User: The target is a tail assembly chaperone from Alphaproteobacteria, or possibly one domain of it: MDFDDQLRRYFGTDDPTTVTPAALEAGIDRMKVDFGMEKDKGRKFALWALMYMLGAAPDLDVAFSDEADRNTARDFMDMMAKTQGGG

The starting nanobody is: QVQLVESGGGLVQAGGSLRLSCAASGIPFSTSVMAWYRQDPGKQRALVARIALLNVTVYDDSVKGRFTISRDNAKNTVHLQMNSLKPEDTAVYYCNARDPMGSPEYWGQGTQVTVSS

Predicted complex (target, then binder):
């Protein structure tokens, strides 16, 4: 939902390119644990999306049991591809 | 059909520089996690450098400050600038591409880097 809040929560900054490699790995590990425990669909998706942008997201079938949530994730992936590739 | 084609390897004296390039086709390059690995004889491939979305980079400790990974999404290329080369940097270097979720994953055929004293 609000990626800047998530970045500050896990990394202490809203700019992930300033995070050390060790801190990045540790923050991603905490995100994976919190993702597995998260029950709110909005926060769960926001965690998955941030992990995806950081290159460490769980597979859609593992991450989301509901096909609607998987389709929302696919829509996000498509949006990222257009934004990153061409824009 | 996926292809990763490395170039820029060769023989260089210690203290010199090389720039490796990897041209990618058949993948969604702009959302791929791109990396360079090295392989020593008899060992598994080891990560040298990785670049994800948001230009988040990770480097092996032995190359920090000497190597720089970069990507050009318009040209579907990833580069490894290798400065201050040492004989221990001698290896076959592989371009790697993978989805942010881990699969699919693809490898180039490798390019030899040889650093002489």
């Amino acid at each position: 939902m609000d990626f800047d809040d998530q970045l500050r929560r896990y990394f202490g900054t809203d700019d992930p390119t300033t995070v050390t490699p060790a801190a990045l790995e540790a923050g991603i590990d905490r995100m994976k644990v919190d993702f597995g425990m998260e029950k709110d669909k909005g926060r769960k998706f926001a965690l998955w999306a941030l992990m995806y942008m950081l290159g460490a997201a769980p597979d859609l079938d593992v991450a989301f049991s509901d096909e609607a949530d998987r389709n929302t994730a696919r829509d996000f992936m498509d949006m990222m591809a257009k934004t990153q590739g061409g824009g | 059909q996926v292809q990763l084609v490395e170039s820029g390897g060769g023989l260089v004296q210690a203290g010199g520089s090389l720039r490796l390039s990897c041209a990618a086709s058949g993948i969604p390059f702009s959302t791929s996690v791109m990396a360079w690995y090295r392989q020593d004889p008899g060992k598994q491939r080891a990560l040298v450098a990785r670049i994800a979305l948001l230009n988040v980079t990770v480097y092996d400790d032995s190359v920090k400050g000497r190597f720089t990974i970069s990507r050009d999404n318009a040209k579907n290329t990833v580069h490894l600038q290798m400065n201050s080369l040492k004989p221990e940097d001698t290896a076959v270097y592989y371009c790697n591409a993978r989805d942010p979720m881990g699969s699919p994953e693809y490898w180039g055929q490798g390019t030899q880097v040889t650093v002489s004293s």

Where does it sit?

Model: It lies against target helices and the loop at G55 to D59. Numbering is sequential along each chain, not by an antibody scheme, and residues are the binder's unless marked as the target's. All structures and binding effects here are predicted, and none is measured.

User: What does P100A+S103P do?

Model: In CDR3, P100 rests on target Y52 and G55 and shares a backbone hydrogen bond with target A57; S103 has no steady contact. Predicted affinity decreases sharply. No reliable pose emerges to explain why, and the start remains the reference.

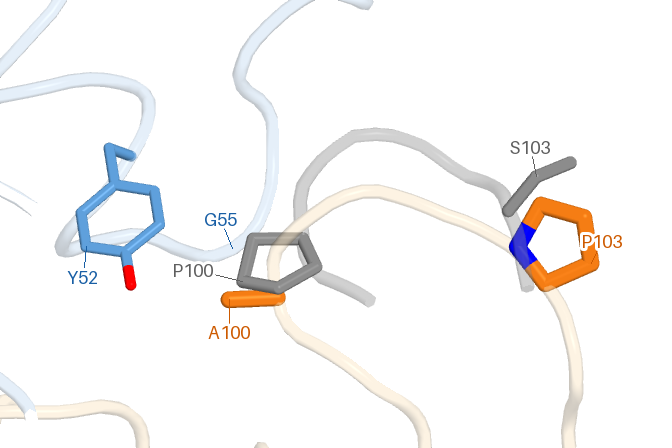
P100A+S103P near target Y52 and G55, with old side chains gray, new ones orange and target residues blue. These views use one predicted model apiece and draw its polar contacts as dashes; some don't hold up in repeat predictions, and the text doesn't count them.

User: And T31K?

Model: T31, in CDR1, lies against target M80 and A81. The substitution is predicted to weaken binding greatly. The pose is uncertain, but a long, charged lysine probably suits this nonpolar patch poorly.

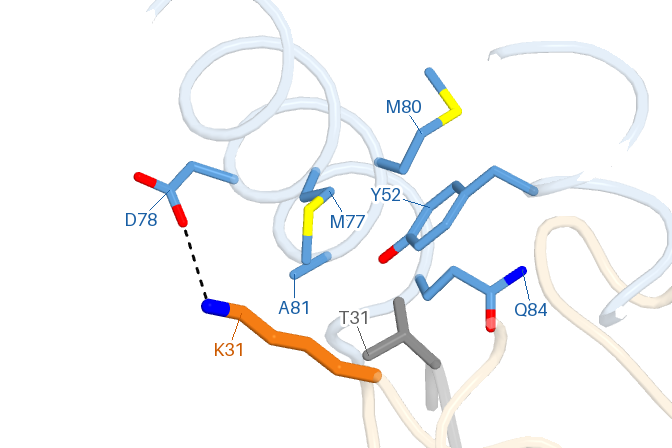
T31K beside target M80 and A81.

User: What about V56W+R98K?

Model: V56, in CDR2, touches target P16 and L24, while R98 in CDR3 hydrogen-bonds to the target G55 backbone. This variant is a far better predicted binder and becomes the reference. W56 reaches target L7, P16, L50 and L54, whereas K98 only grazes target G55. R50 gains a hydrogen bond to the target L54 backbone, and V58 meets target P21. The large indole plausibly fills a hydrophobic hollow, though this pair cannot apportion the credit.

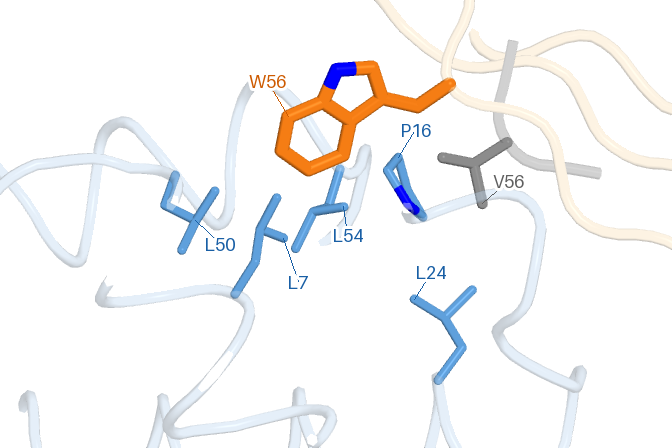
V56W among target L7, P16, L24, L50 and L54.

User: S30G+T31I?

Model: In CDR1, S30 contacts target Q84, and T31 target A81. The pair is expected to reduce affinity substantially. G30 nearly loses target Q84, I31 touches target A81 and Q84, and V33 leaves target G55. Glycine may loosen the loop, or isoleucine may crowd it.

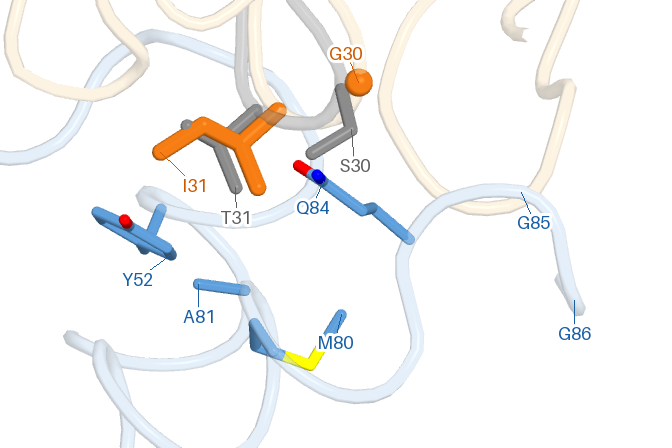
S30G+T31I near target A81 and Q84.

User: How does S30E+D99E+P100A fare?

Model: S30 meets target Q84, D99 brushes target G55, and P100 touches target Y52 while bonding to the backbone of target A56 and A57. Predicted affinity increases, making this the reference. E30 adds a backbone hydrogen bond to target Q84, E99 stays peripheral, and A100 keeps target Y52 and A57. G102 now bonds to the target's backbone at A57, and K64 at target T17. V33 shifts from target G55 to L54, and M101 loses target P58. The added hydrogen bonds may help, but no substitution is isolated.

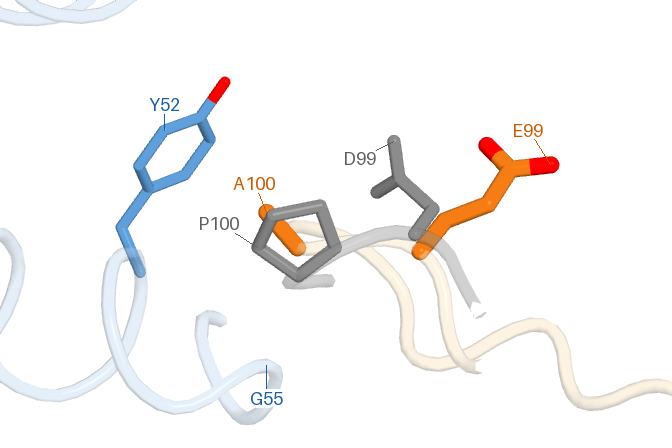
D99E+P100A near target Y52 and G55.

User: L53E+L54P?

Model: Both CDR2 leucines lie on target M53 and M80, and L53 also meets target Y52 and Q84. Their backbones bond to target M53 and Q84, respectively. Predicted affinity drops steeply, with no dependable pose. A charge likely disrupts the hydrophobic packing, and proline constrains the backbone.

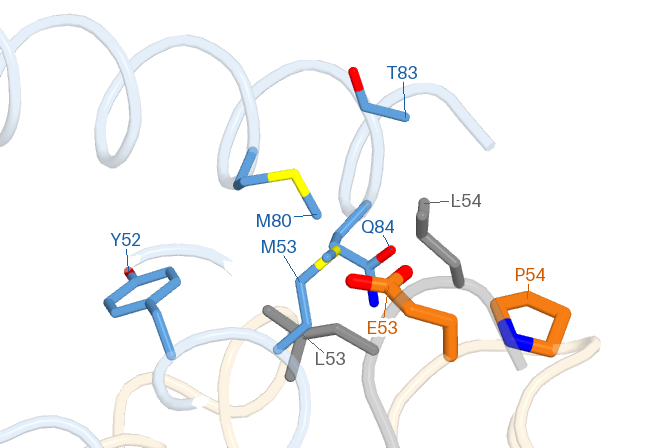
L53E+L54P overlaid on the reference pose, near target M53, M80 and Q84.

User: What about T31I alone?

Model: T31 touches target A81. The variant is a poorer predicted binder. I31 keeps that contact, so the contacts leave the loss unexplained.

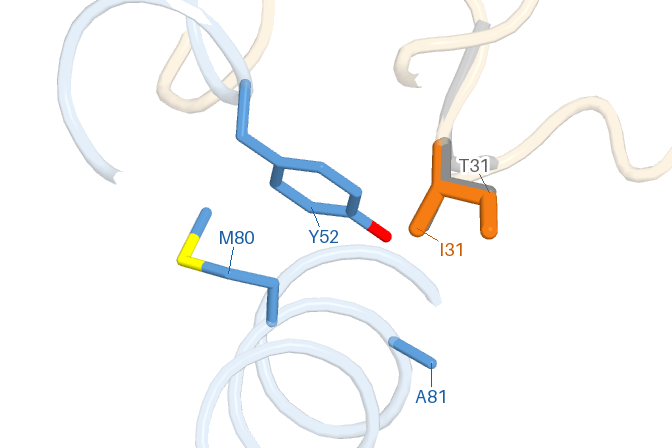
T31I beside target M80 and A81.

User: And S103P alone?

Model: S103 skims target G55, A56 and A57. The substitution is predicted to strengthen binding and joins the reference. P103 only brushes target D59, but K98 gains a hydrogen bond to the target G55 backbone, while W56 loses target F3. Proline may steady CDR3. The reference now carries both P100A and S103P, which fare badly together in the starting design, so their effect apparently depends on context.

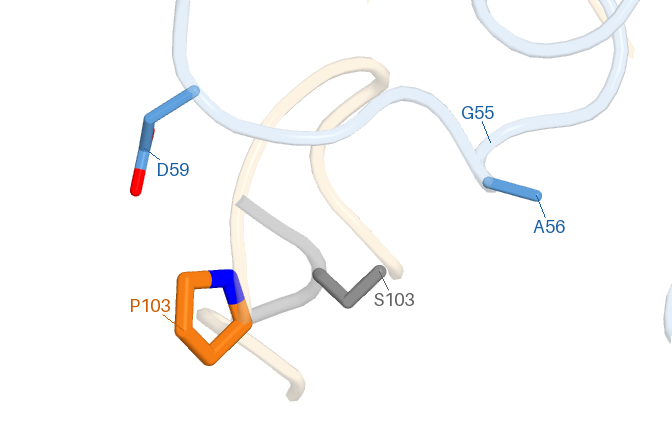
S103P near target G55, A56 and D59.

User: What does L53Y do?

Model: L53 nestles among target Y52, M53, M80 and Q84. Tyrosine is expected to reduce affinity greatly. It hydrogen-bonds to the target M80 backbone but loses target Y52 and the backbone bond to target M53. Although W56 regains target F3, binder L54 loses target M80 and its bond to target Q84. The bulkier ring probably displaces the loop.

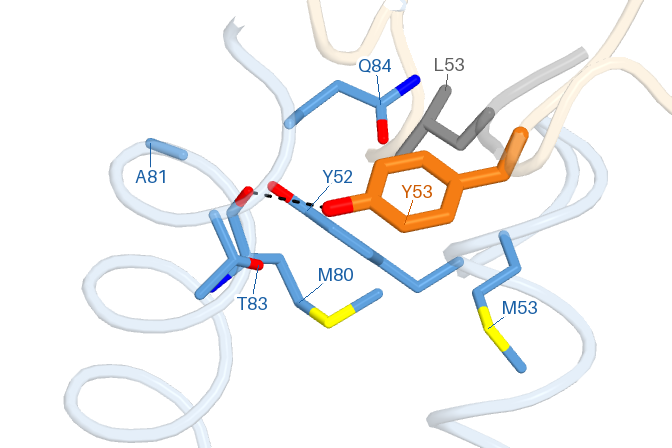
L53Y among target Y52, M53, M80 and Q84.

User: L54Y+E99T+A100S?

Model: L54 engages target M53, M80 and Q84, E99 grazes target G55, and A100 holds target Y52 and A57. This is a much poorer predicted binder. Without a trustworthy pose the cause is unclear, though tyrosine may be too bulky.

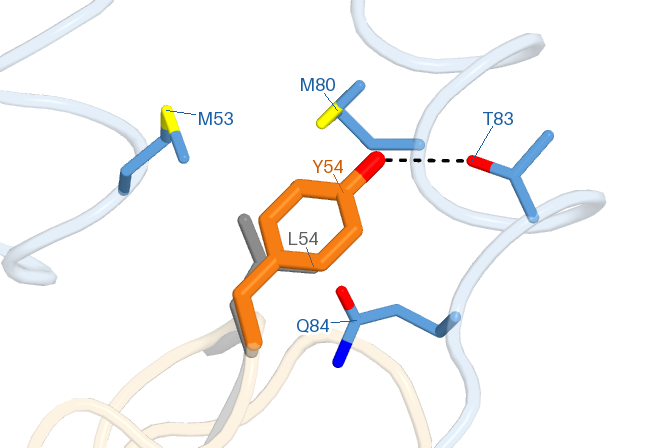
L54Y near target M53, M80 and Q84.

User: What happens with W56V?

Model: W56 spans target L7, F11, P16, L50 and L54. Predicted affinity decreases sharply. Valine reaches only target P16, which supports tryptophan's hydrophobic bulk as a major source of the gain from V56W+R98K.

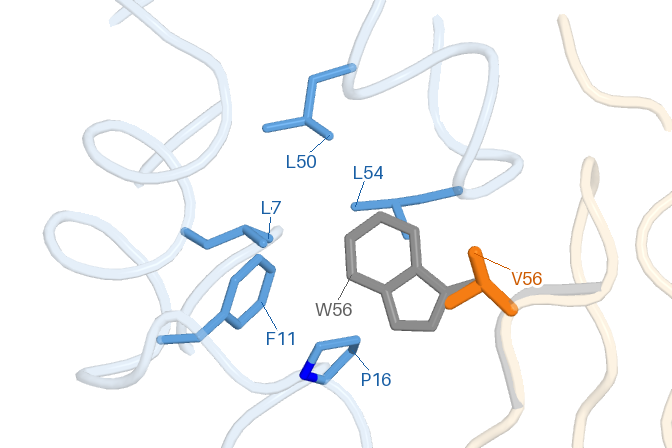
W56V among target L7, F11, P16, L50 and L54.

User: V33D+G102H?

Model: V33, in CDR1, rests on target L54, and G102 pairs backbones with target A57. The variant is predicted to weaken binding severely and has no convincing pose. Burying aspartate against leucine or crowding the backbone bond with histidine could each be responsible.

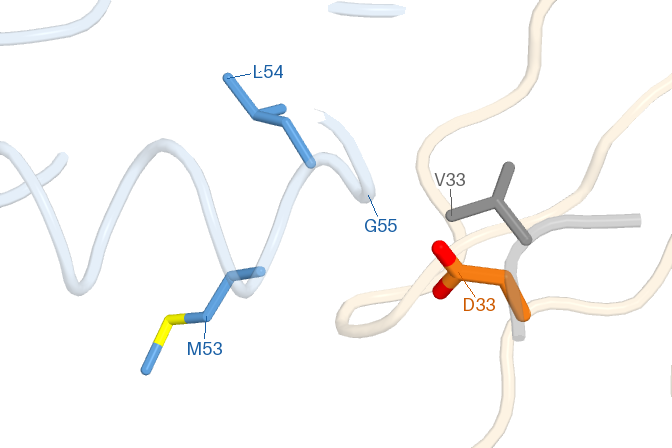
V33D near target M53, L54 and G55.

User: And L54I?

Model: L54 contacts target M53 and M80, and its backbone bonds to target Q84. Predicted affinity decreases. I54 touches target F3 and M53 instead, E30 loses its bond to target Q84, and W56 loses target L50. Branching nearer the backbone may shift the fit despite similar hydrophobicity.

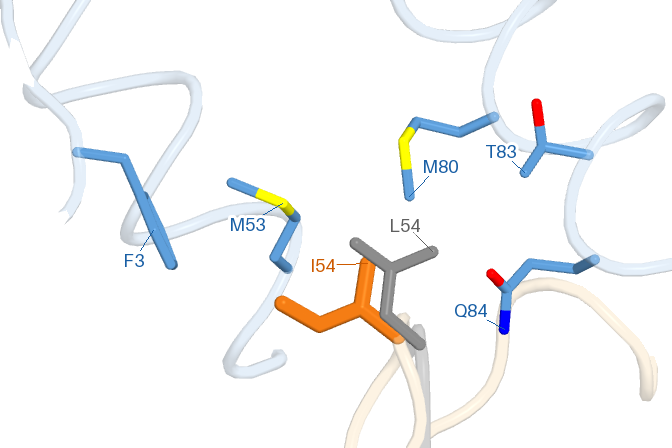
L54I near target F3, M53, M80 and Q84.

User: How about V58E+P103T?

Model: V58, in CDR2, sits against target T20, P21 and L24, while P103 skims target D59. The pair is expected to reduce affinity markedly, and its placement is uncertain. Glutamate may be costly on this largely nonpolar patch, and removing proline may relax CDR3.

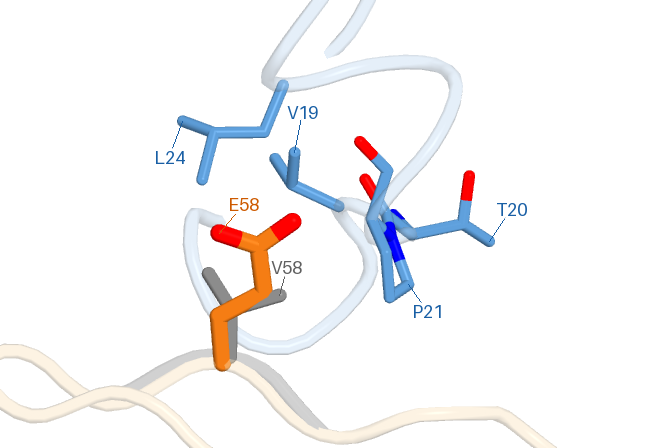
V58E overlaid on the reference pose, near target T20, P21 and L24.

User: L53P+L54F+V58T?

Model: The leucines cover target M53 and M80, and V58 covers target T20, P21 and L24. The result is a far poorer predicted binder with no reliable pose. Proline may disturb the backbone bond to target M53, phenylalanine adds bulk and threonine adds polarity, but their effects cannot be separated.

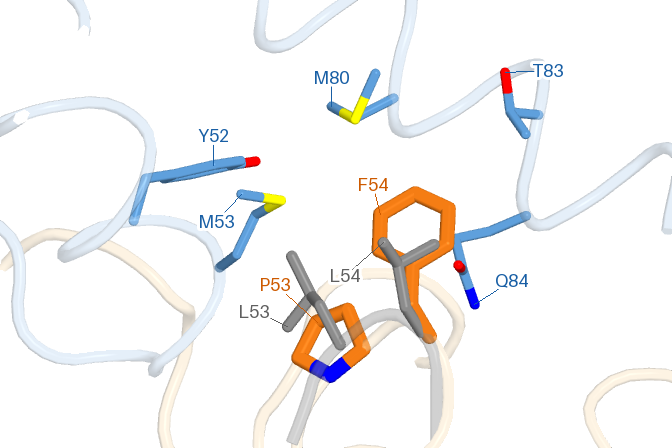
L53P+L54F near target Y52, M53, M80 and Q84.

User: G102T?

Model: G102 makes a backbone hydrogen bond with target A57. Predicted affinity falls steeply. T102 loses that bond and merely brushes target D59; K98 loses its bond to target G55, and M101 its contact with target A57. Close approach here probably needs glycine's small size or flexibility.

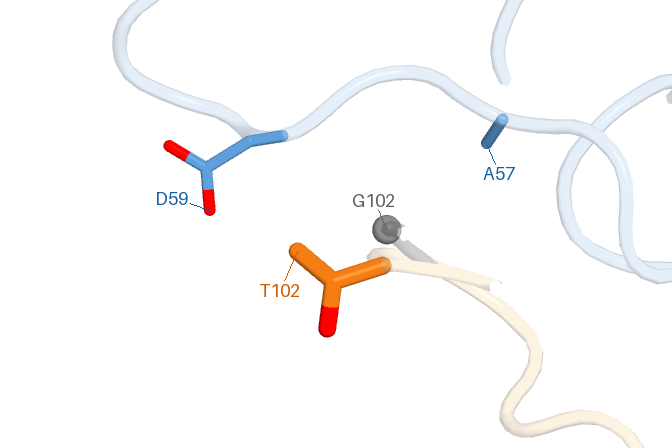
G102T near target A57 and D59.

User: Which design comes out best?

Model: The one carrying S30E+V56W+R98K+D99E+P100A+S103P, a far better predicted binder than the start, with a confidently modelled interface: QVQLVESGGGLVQAGGSLRLSCAASGIPFETSVMAWYRQDPGKQRALVARIALLNWTVYDDSVKGRFTISRDNAKNTVHLQMNSLKPEDTAVYYCNAKEAMGPPEYWGQGTQVTVSS

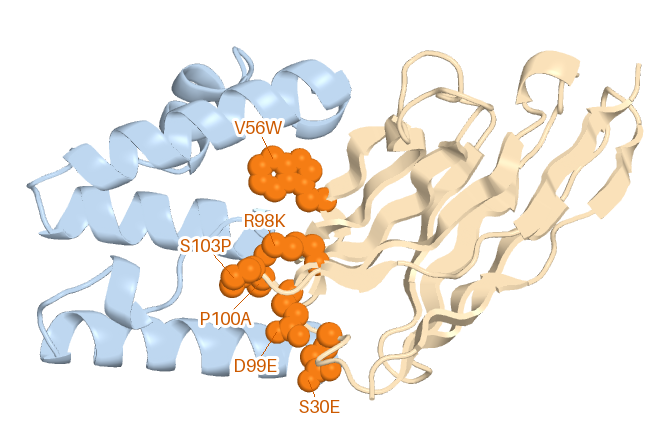
The final complex, with the target pale blue, the binder pale orange and substituted side chains as orange spheres.

User: What does this target want from a binder?

Model: The predictions favor a closely fitted, hydrophobic CDR2: tryptophan at 56 against target L7, F11, P16, L50 and L54, leucines at 53 and 54 over target M53 and M80, and valine at 58 on target P21 and L24. In CDR1, they favor a compact threonine at 31 beside target A81, with V33 on target L54 and E30 at target Q84.

In CDR3, they favor small A100 and G102 pairing with the target A57 backbone, M101 lying on target Y52, L60 and M77, K98 bonding to target G55 and, in this context, proline at 103.

They argue against shrinking 56 to valine, enlarging 31 or 102, and replacing the leucine pair with aromatic or beta-branched residues. Charges on the nonpolar patches and prolines at 53 or 54 also look unfavorable, though that evidence comes mostly from combined substitutions.